A proline, set between a serine and an alanine in a short loop, is the most distinctive residue of this site on ferrous iron transport protein A from Bacillota. The binder is an antibody Fv. All structures and mutational effects described here come from computation, not from experiment.

Target sequence: MSTQFLNTLRVGESGVVAHVAGERAMCRRLFDLGLVPGTTVTCTAVSPAGDPAAYLIRGAVIALRGRDAAGVRLAEEVWA

Starting Fv: VH: QITLKESGPTLVKPTQTLTLTCTVSGFSLTDDNVHWIRQPPGKALEWLGVINYGGRVAYNAAFMSRLTITKDNSKNQVVLTMNNMDPVDTATYYCARTDSDVGALDYWGQGTLVTVSS VL: DIQMTQSPSSLSASVGDRVTITCKASQDILNILAWYQQKPGKAPKLLIYDASSRFTGVPDRFSGSGYGTDFTFTISSLQPEDIATYFCQQYLLSPYTFGQGTKLEIK

Predicted complex (target, then binder):
Amino acid sequence: MSTQFLNTLRVGESGVVAHVAGERAMCRRLFDLGLVPGTTVTCTAVSPAGDPAAYLIRGAVIALRGRDAAGVRLAEEVWA
Amino acid sequence: QITLKESGPTLVKPTQTLTLTCTVSGFSLTDDNVHWIRQPPGKALEWLGVINYGGRVAYNAAFMSRLTITKDNSKNQVVLTMNNMDPVDTATYYCARTDSDVGALDYWGQGTLVTVSS
Amino acid sequence: DIQMTQSPSSLSASVGDRVTITCKASQDILNILAWYQQKPGKAPKLLIYDASSRFTGVPDRFSGSGYGTDFTFTISSLQPEDIATYFCQQYLLSPYTFGQGTKLEIK
């Protein structure tokens, strides 16, 4: 089965957070932004180089660098 | 240390094709992205396009019909090709890097002035 | 395309002065804004990214702030070596776009 990460979402695609990995401080910041297991996220914009990208998370739009988004694993089902 | 350097002809005649090479050192083209930006004399910077770490390209729509950006990861080279040059294309041409940490254009080449004239 | 409008287009200040330059984006770009310094005949140098983060090696007299469409760049105490043109740039949406620049001179 393919593994989906937040940074693999294309503009308009949504997924559900399954797991957040990385350094403790970074994980804490991502949790504070609402990136916790079970949260739906939608990619709303992607920079021309593919990084950074903007995501809708619990009603707020935030930008993440690709390295931070790559630490967020999604459930297998991704939808538009 | 991270470096980028532009090389190629400095004088081009109208209608000819410009080819510039960006040679990079201190980072891998499989990790980071390289952009082409130009600056006409006395004017603002204009972004031309990017080739990302994975080889995907994006172009400024204003130049899209005339531009090709390619790379050779093993040679540490990124190549800009721009067709049908015109005197208004006279500018200093830069290559510059972005990575996933900073995201902005953190290291730039010194630039090369390309003059398009009869 | 996202238009980046800087103010002022030029300014003159004394060594030790606090200098403020503003940048307005025509659309919401979140915090995805950078500031560059360019001296005559040289490539731009990155100073600030993500609106407020200083790039490696940049003196702490340089700072930035803002979110959305309105951004500010500040030099807290102007030094002689700060004579340059300063540009803002958005990197959220294609194409990347730059401000027209602010030329800074020392009195």

Numbering is sequential along each chain. Binder residues are marked VH or VL, and unmarked residues are the target's. Initially, P48 lies against VH W47, VH V50, VH A58, VL S94 and VL Y96, while CDR-L3 hydrogen-bonds to S47 and CDR-H3 meets R65 and R67. Each step mutates the template, the best design so far, and is compared with it.

The first mutation, VL I32->K, is predicted to give a worse binder. The isoleucine rests on P52 and A63, whereas the lysine variant cannot be placed reliably on the target. This nonpolar patch probably accommodates a long, charged side chain poorly.

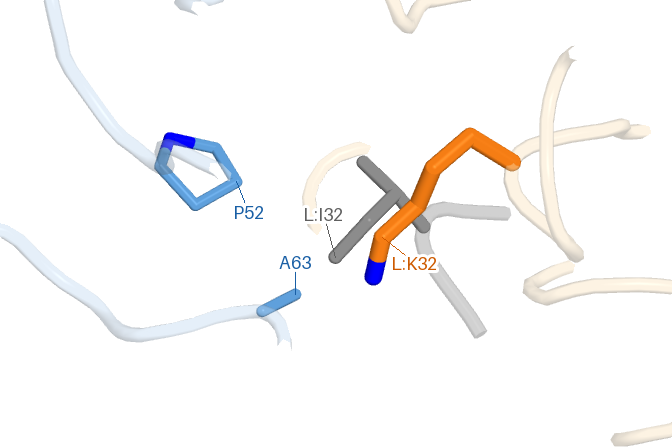
VL I32->K beside P52 and A63, with the old side chain in gray, the new one in orange and target residues in blue. Throughout, dashed lines are the polar contacts of just the one model drawn; the text counts only contacts that most of the models share.

In the VH T98->S + VL L30->A variant, predicted recognition of the target about equals that of the template, which is retained. Either residue at VH 98 only grazes A49. The alanine gives up most of the leucine's packing on V61 and A63, and VH N33 loosens from A49. In possible compensation, VL Y67 hydrogen-bonds to the V61 backbone and VL L92 meets A54.

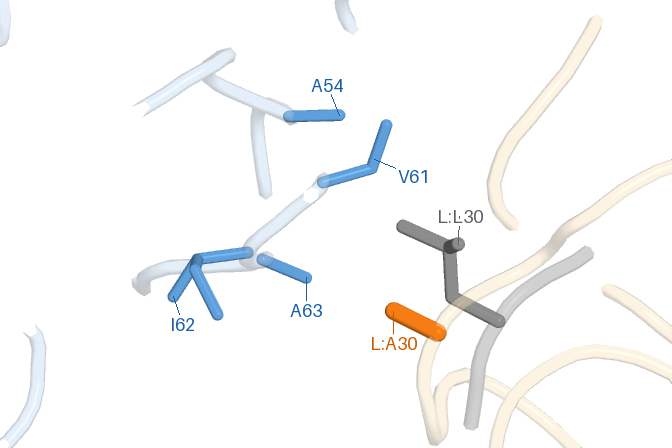
VL L30->A with A54, V61, I62 and A63.

Relative to the template, VH V50->I is computed to disfavor complex formation. The valine fits against P48 and A49, and with isoleucine no dependable binding mode emerges. There may be too little room beside the loop for one more carbon.

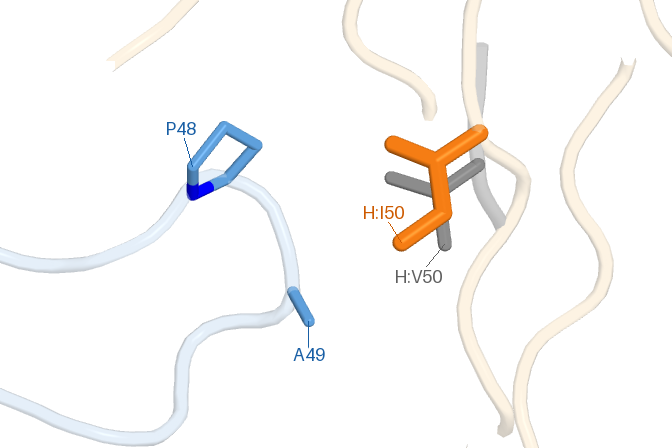
VH V50->I with P48 and A49.

The VH V50->Y + VL Y96->V variant is expected to bind the target worse. Both original residues touch P48, and VL Y96 also hydrogen-bonds to S47. The variant's placement is uncertain, and crowding by the new ring, loss of the old hydroxyl or both could be responsible.

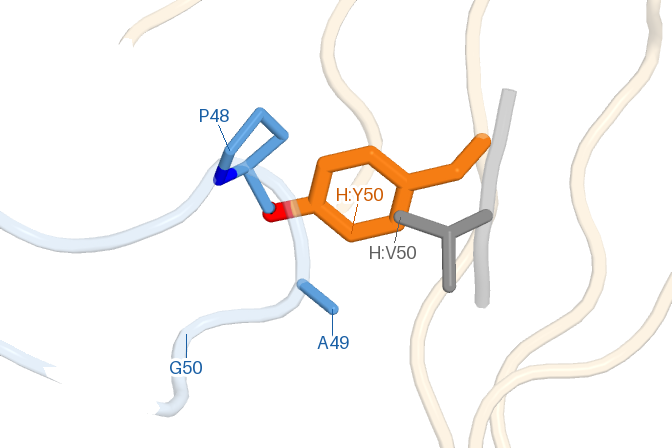
VH V50->Y with P48, A49 and G50.

For VL Y91->K + VL L92->T, the model expects binding to fall. The original pair holds S47 through backbone hydrogen bonds while the side chains cover P52 and A45, respectively. No convincing complex is found for the variant, perhaps because those side chains help position the backbone.

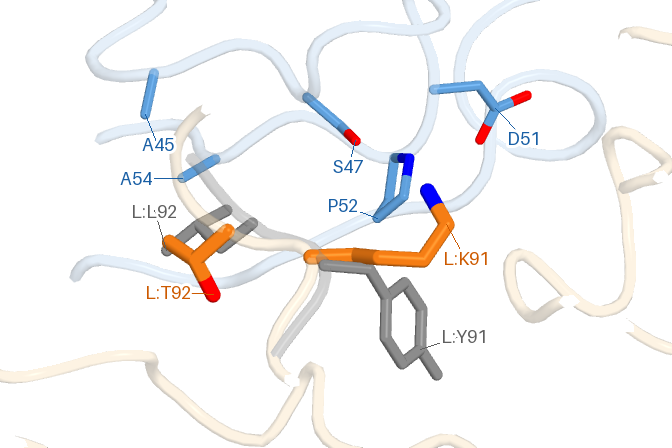
VL Y91->K + VL L92->T, overlaid on the template's pose, with A45, S47 and P52.

VH H35->Q + VH V50->I gives a predicted worse binder. The histidine only brushes A49, while the valine sits firmly on P48 and A49, and the variant has no well-defined orientation. The isoleucine is unfavorable alone, so the glutamine's effect remains unknown.

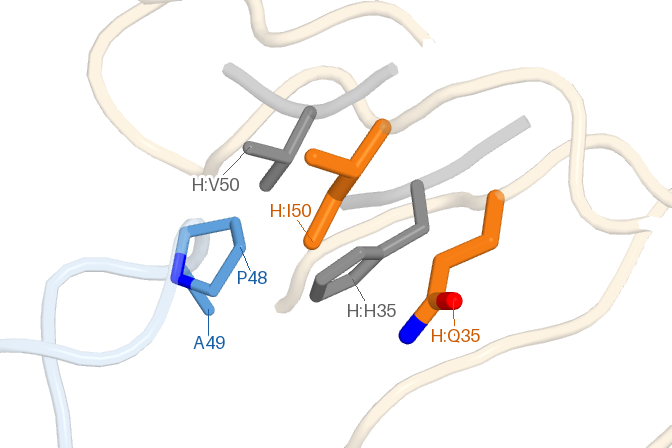
VH H35->Q + VH V50->I with P48 and A49.

In the VL Y91->H + VL S94->R variant, modelled recognition is poorer than in the template. The tyrosine lies on P52 and the serine on P48, but the new contacts cannot be assigned reliably. A more polar ring or a bulky cation may be a poor partner for these prolines.

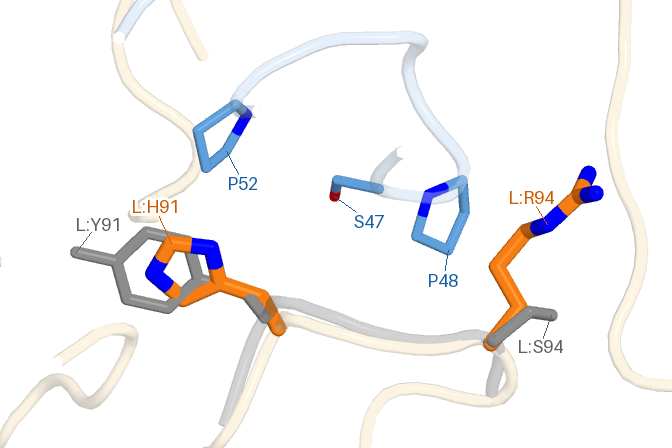
VL Y91->H + VL S94->R, overlaid on the template's pose, with S47, P48 and P52.

Relative to the template, VH H35->W + VH D101->Y is predicted to disfavor complex formation. VH D101 makes a backbone hydrogen bond to R65 and a salt bridge with R67, and tyrosine cannot supply that charge. Tryptophan also adds bulk near A49. Either could explain why the variant finds no clear pose, and the starting Fv remains the template.

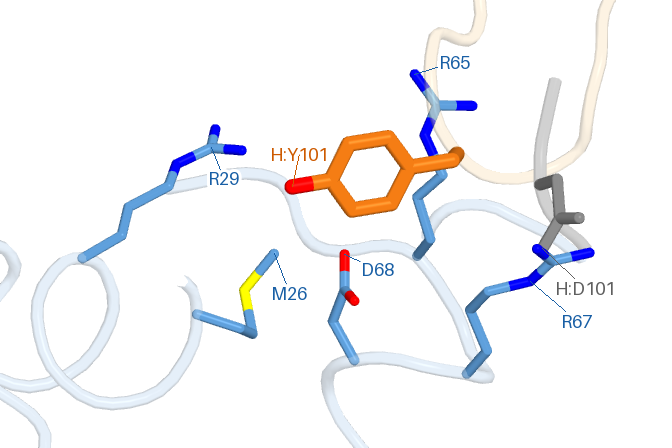
VH D101->Y with target residues including R65, R67 and D68.

The VH G54->D + VL S94->D variant is expected to bind better and becomes the template. VH 54 makes no lasting target contact before or after, and VL D94 lies on P48 as the serine does. The changes occur nearby: VH N33 trades packing on A49 for a hydrogen bond to its backbone, and VH N52 bonds to the P48 backbone and touches A49. Meanwhile, VH V50 releases A49 and VH A58 releases P48. This step alone cannot apportion the gain.

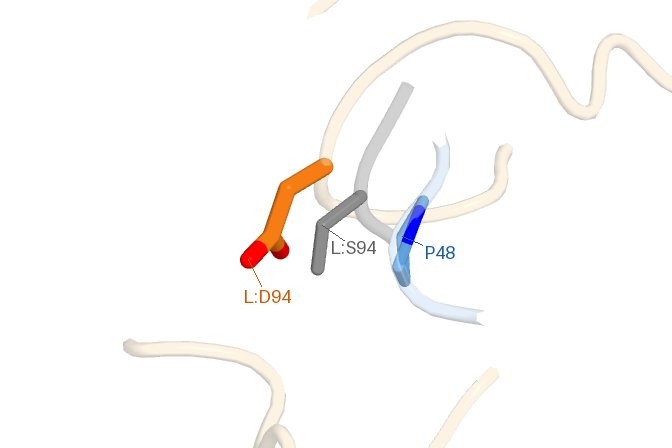
VL S94->D with P48.

For VH S100->D + VL L93->S, the model expects binding to fall. The aspartate turns a marginal contact into a salt bridge with R67, against which VH D101 now also packs. However, VL 93 loses its faint contact with A45, and VH N33 its bond to A49. An added ion pair may not repay the cost of desolvating adjacent carboxylates.

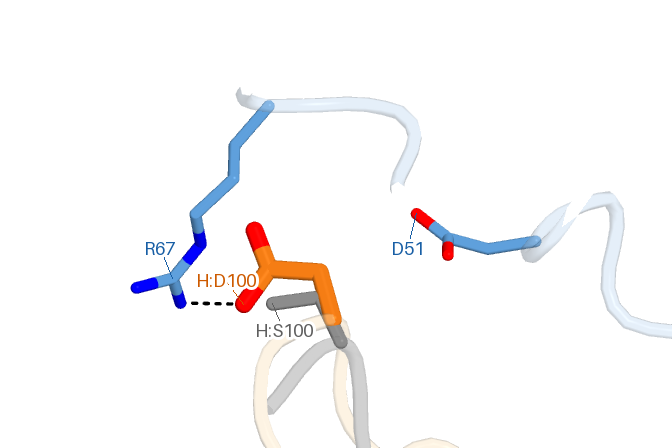
VH S100->D with D51 and R67.

VH T98->S + VH L105->F yields a predicted better binder, and both mutations are carried forward. VH 98 still only skims A49, and neither residue at VH 105 engages the target steadily, suggesting an indirect effect through CDR-H3 packing. The A49 backbone now bonds to VH N52 and VL Y96 instead of VH N33, while P48 loses its bond to VH N52 and its contact with VH V50.

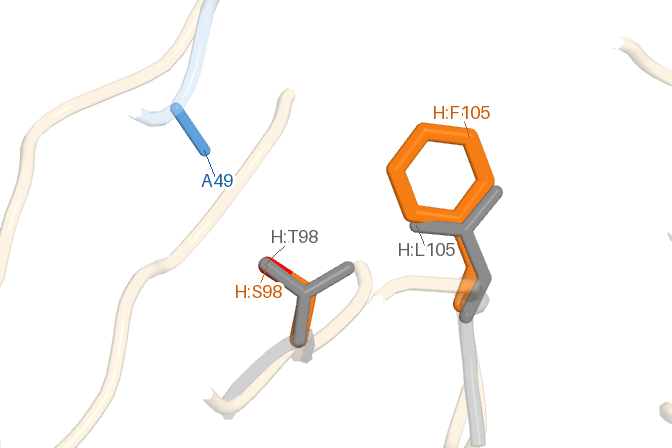
VH T98->S + VH L105->F with A49.

In the VH V102->T variant, computed recognition is about equal to that of the template, so the valine stays. Valine has no persistent target contact here, whereas threonine hydrogen-bonds to R65. That bond uses the binder's backbone, so it need not depend on the new hydroxyl.

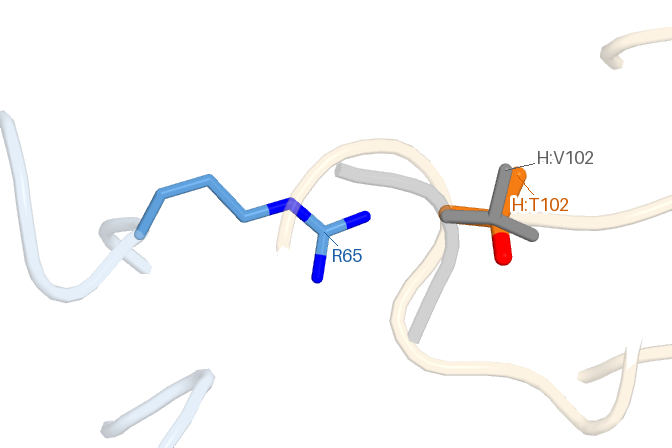
VH V102->T with R65.

Relative to the template, VH N33->Y + VH N52->L is predicted to disfavor complex formation strongly. Both new side chains press on A49, but leucine cannot reproduce the bond from VH N52 to its backbone. VL Y91 and VL Y96 also lose their bonds to S47, suggesting that the added bulk displaces the target loop.

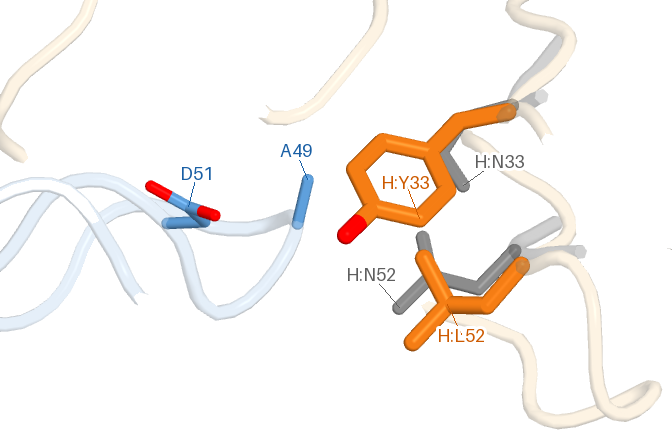
VH N33->Y + VH N52->L with A49 and D51.

The VL D94->M + VL Y96->M variant is expected to bind far worse. Both template residues flank P48, and the tyrosine hydrogen-bonds to S47 and the A49 backbone. The variant has no trustworthy pose, plausibly because methionines offer neither the charge nor the ring and hydroxyl.

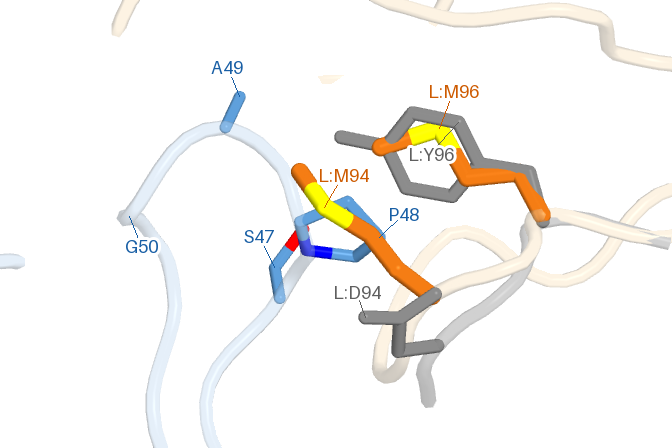
VL D94->M + VL Y96->M, overlaid on the template's pose, with S47, P48, A49 and G50.

For VL L30->A, the model expects binding to rise, and the mutation joins the template. Leucine covers V61, I62 and A63, whereas alanine just reaches V61 and A63. VH V50 and VH A58 regain P48 and the VH S100 backbone bonds to R65, although VL L92 loses its A45 contact and its backbone bond to S47. The smaller side chain may let the Fv reseat. Its earlier neutral result alongside VH T98->S suggests that the benefit depends on the surrounding sequence.

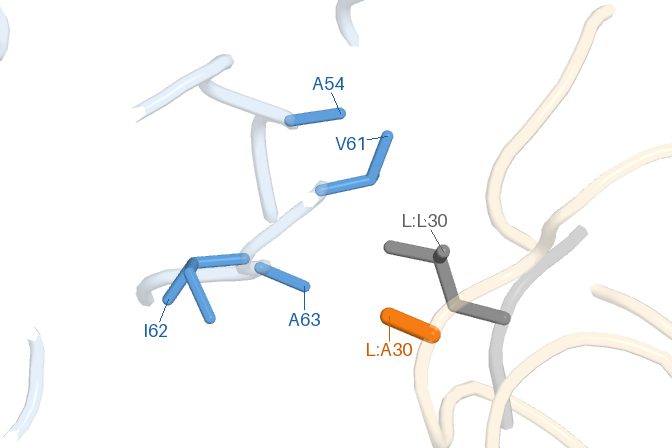
VL L30->A with A54, V61, I62 and A63.

VH A58->S + VL D94->S is predicted to make a far worse binder. Both positions keep touching P48, and VL L93 even gains packing on A45, so the contacts do not explain the drop.

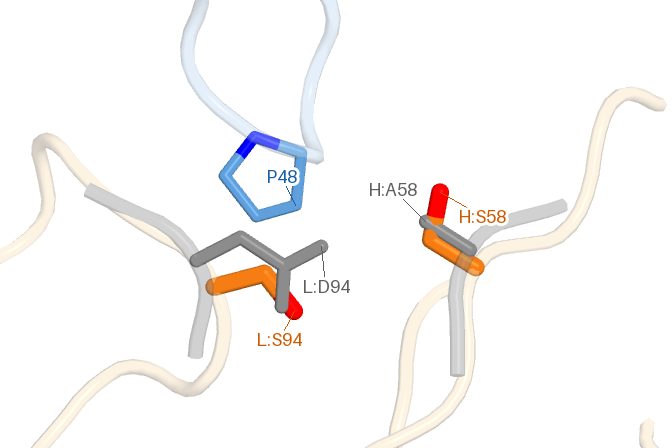
VH A58->S + VL D94->S with P48.

In the VL D94->N variant, modelled recognition is far poorer than in the template. Asparagine has nearly the shape of aspartate and preserves the P48 contact. This single mutation therefore points to the negative charge, although no salt bridge to the target is seen at this position.

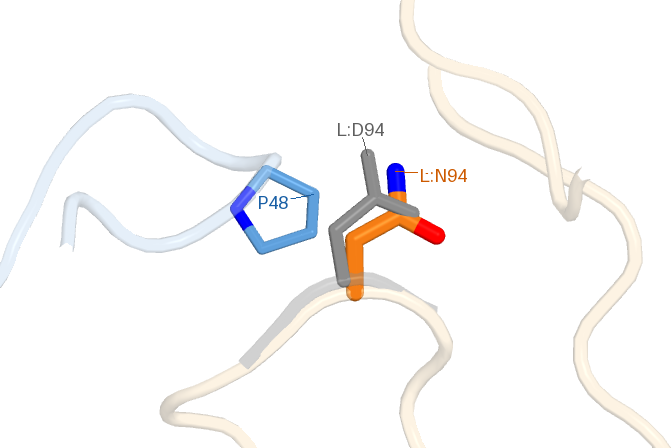
VL D94->N with P48.

Relative to the template, VL I32->V is computed to favor complex formation, and it is kept. Valine retains P52 and relinquishes A63, while VL L92 recovers its packing on A45. Together with the lysine result, this suggests a preference for a compact nonpolar side chain.

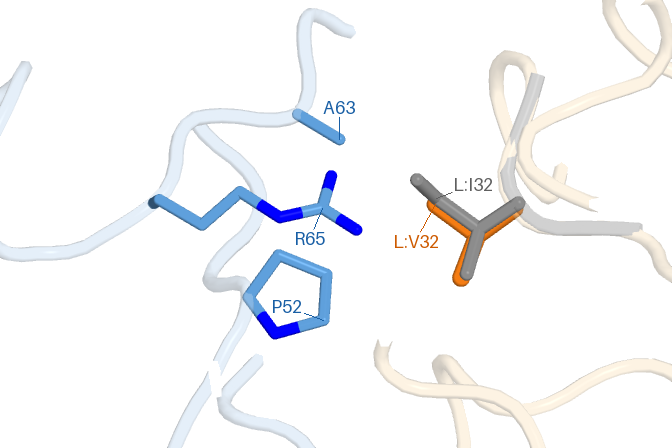
VL I32->V with P52, A63 and R65.

The best design overall carries VH G54->D + VH T98->S + VH L105->F + VL L30->A + VL I32->V + VL S94->D. It is predicted to bind far better than the starting Fv, and its interface is modelled with confidence.

Final Fv: VH: QITLKESGPTLVKPTQTLTLTCTVSGFSLTDDNVHWIRQPPGKALEWLGVINYDGRVAYNAAFMSRLTITKDNSKNQVVLTMNNMDPVDTATYYCARSDSDVGAFDYWGQGTLVTVSS VL: DIQMTQSPSSLSASVGDRVTITCKASQDIANVLAWYQQKPGKAPKLLIYDASSRFTGVPDRFSGSGYGTDFTFTISSLQPEDIATYFCQQYLLDPYTFGQGTKLEIK

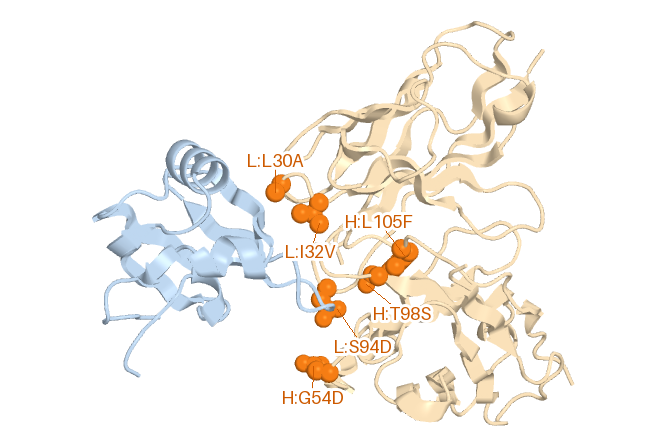
The whole final complex, with the target in pale blue, the binder in pale orange and side chains that differ from the start as orange spheres.

The predictions favor a close but uncrowded fit around the target's S47, P48 and A49. VH W47, VH V50, VL D94 and VL Y96 enclose the proline, with valine preferred to isoleucine at VH 50 and aspartate strongly preferred to asparagine at VL 94. The favored design keeps a tyrosine at VL 96 to bond with S47 and A49, the VL Y91 backbone on S47, and a modest polar residue, VH N52, beside A49.

Around this core, they favor small nonpolar side chains at VL 30 and VL 32, facing V61 and P52, and retain VL L92 over A45 and A54. Carboxylates meet the arginines, VH D101 pairing with R67 and VL D50 with R65, which the CDR-H3 backbone also holds. The predictions argue against lysine at VL 32 and loss of the acid at VL 94. On the evidence of paired mutations only, they also discourage bulky replacements near A49, removal of the CDR-L3 tyrosines and a second acid next to VH D101.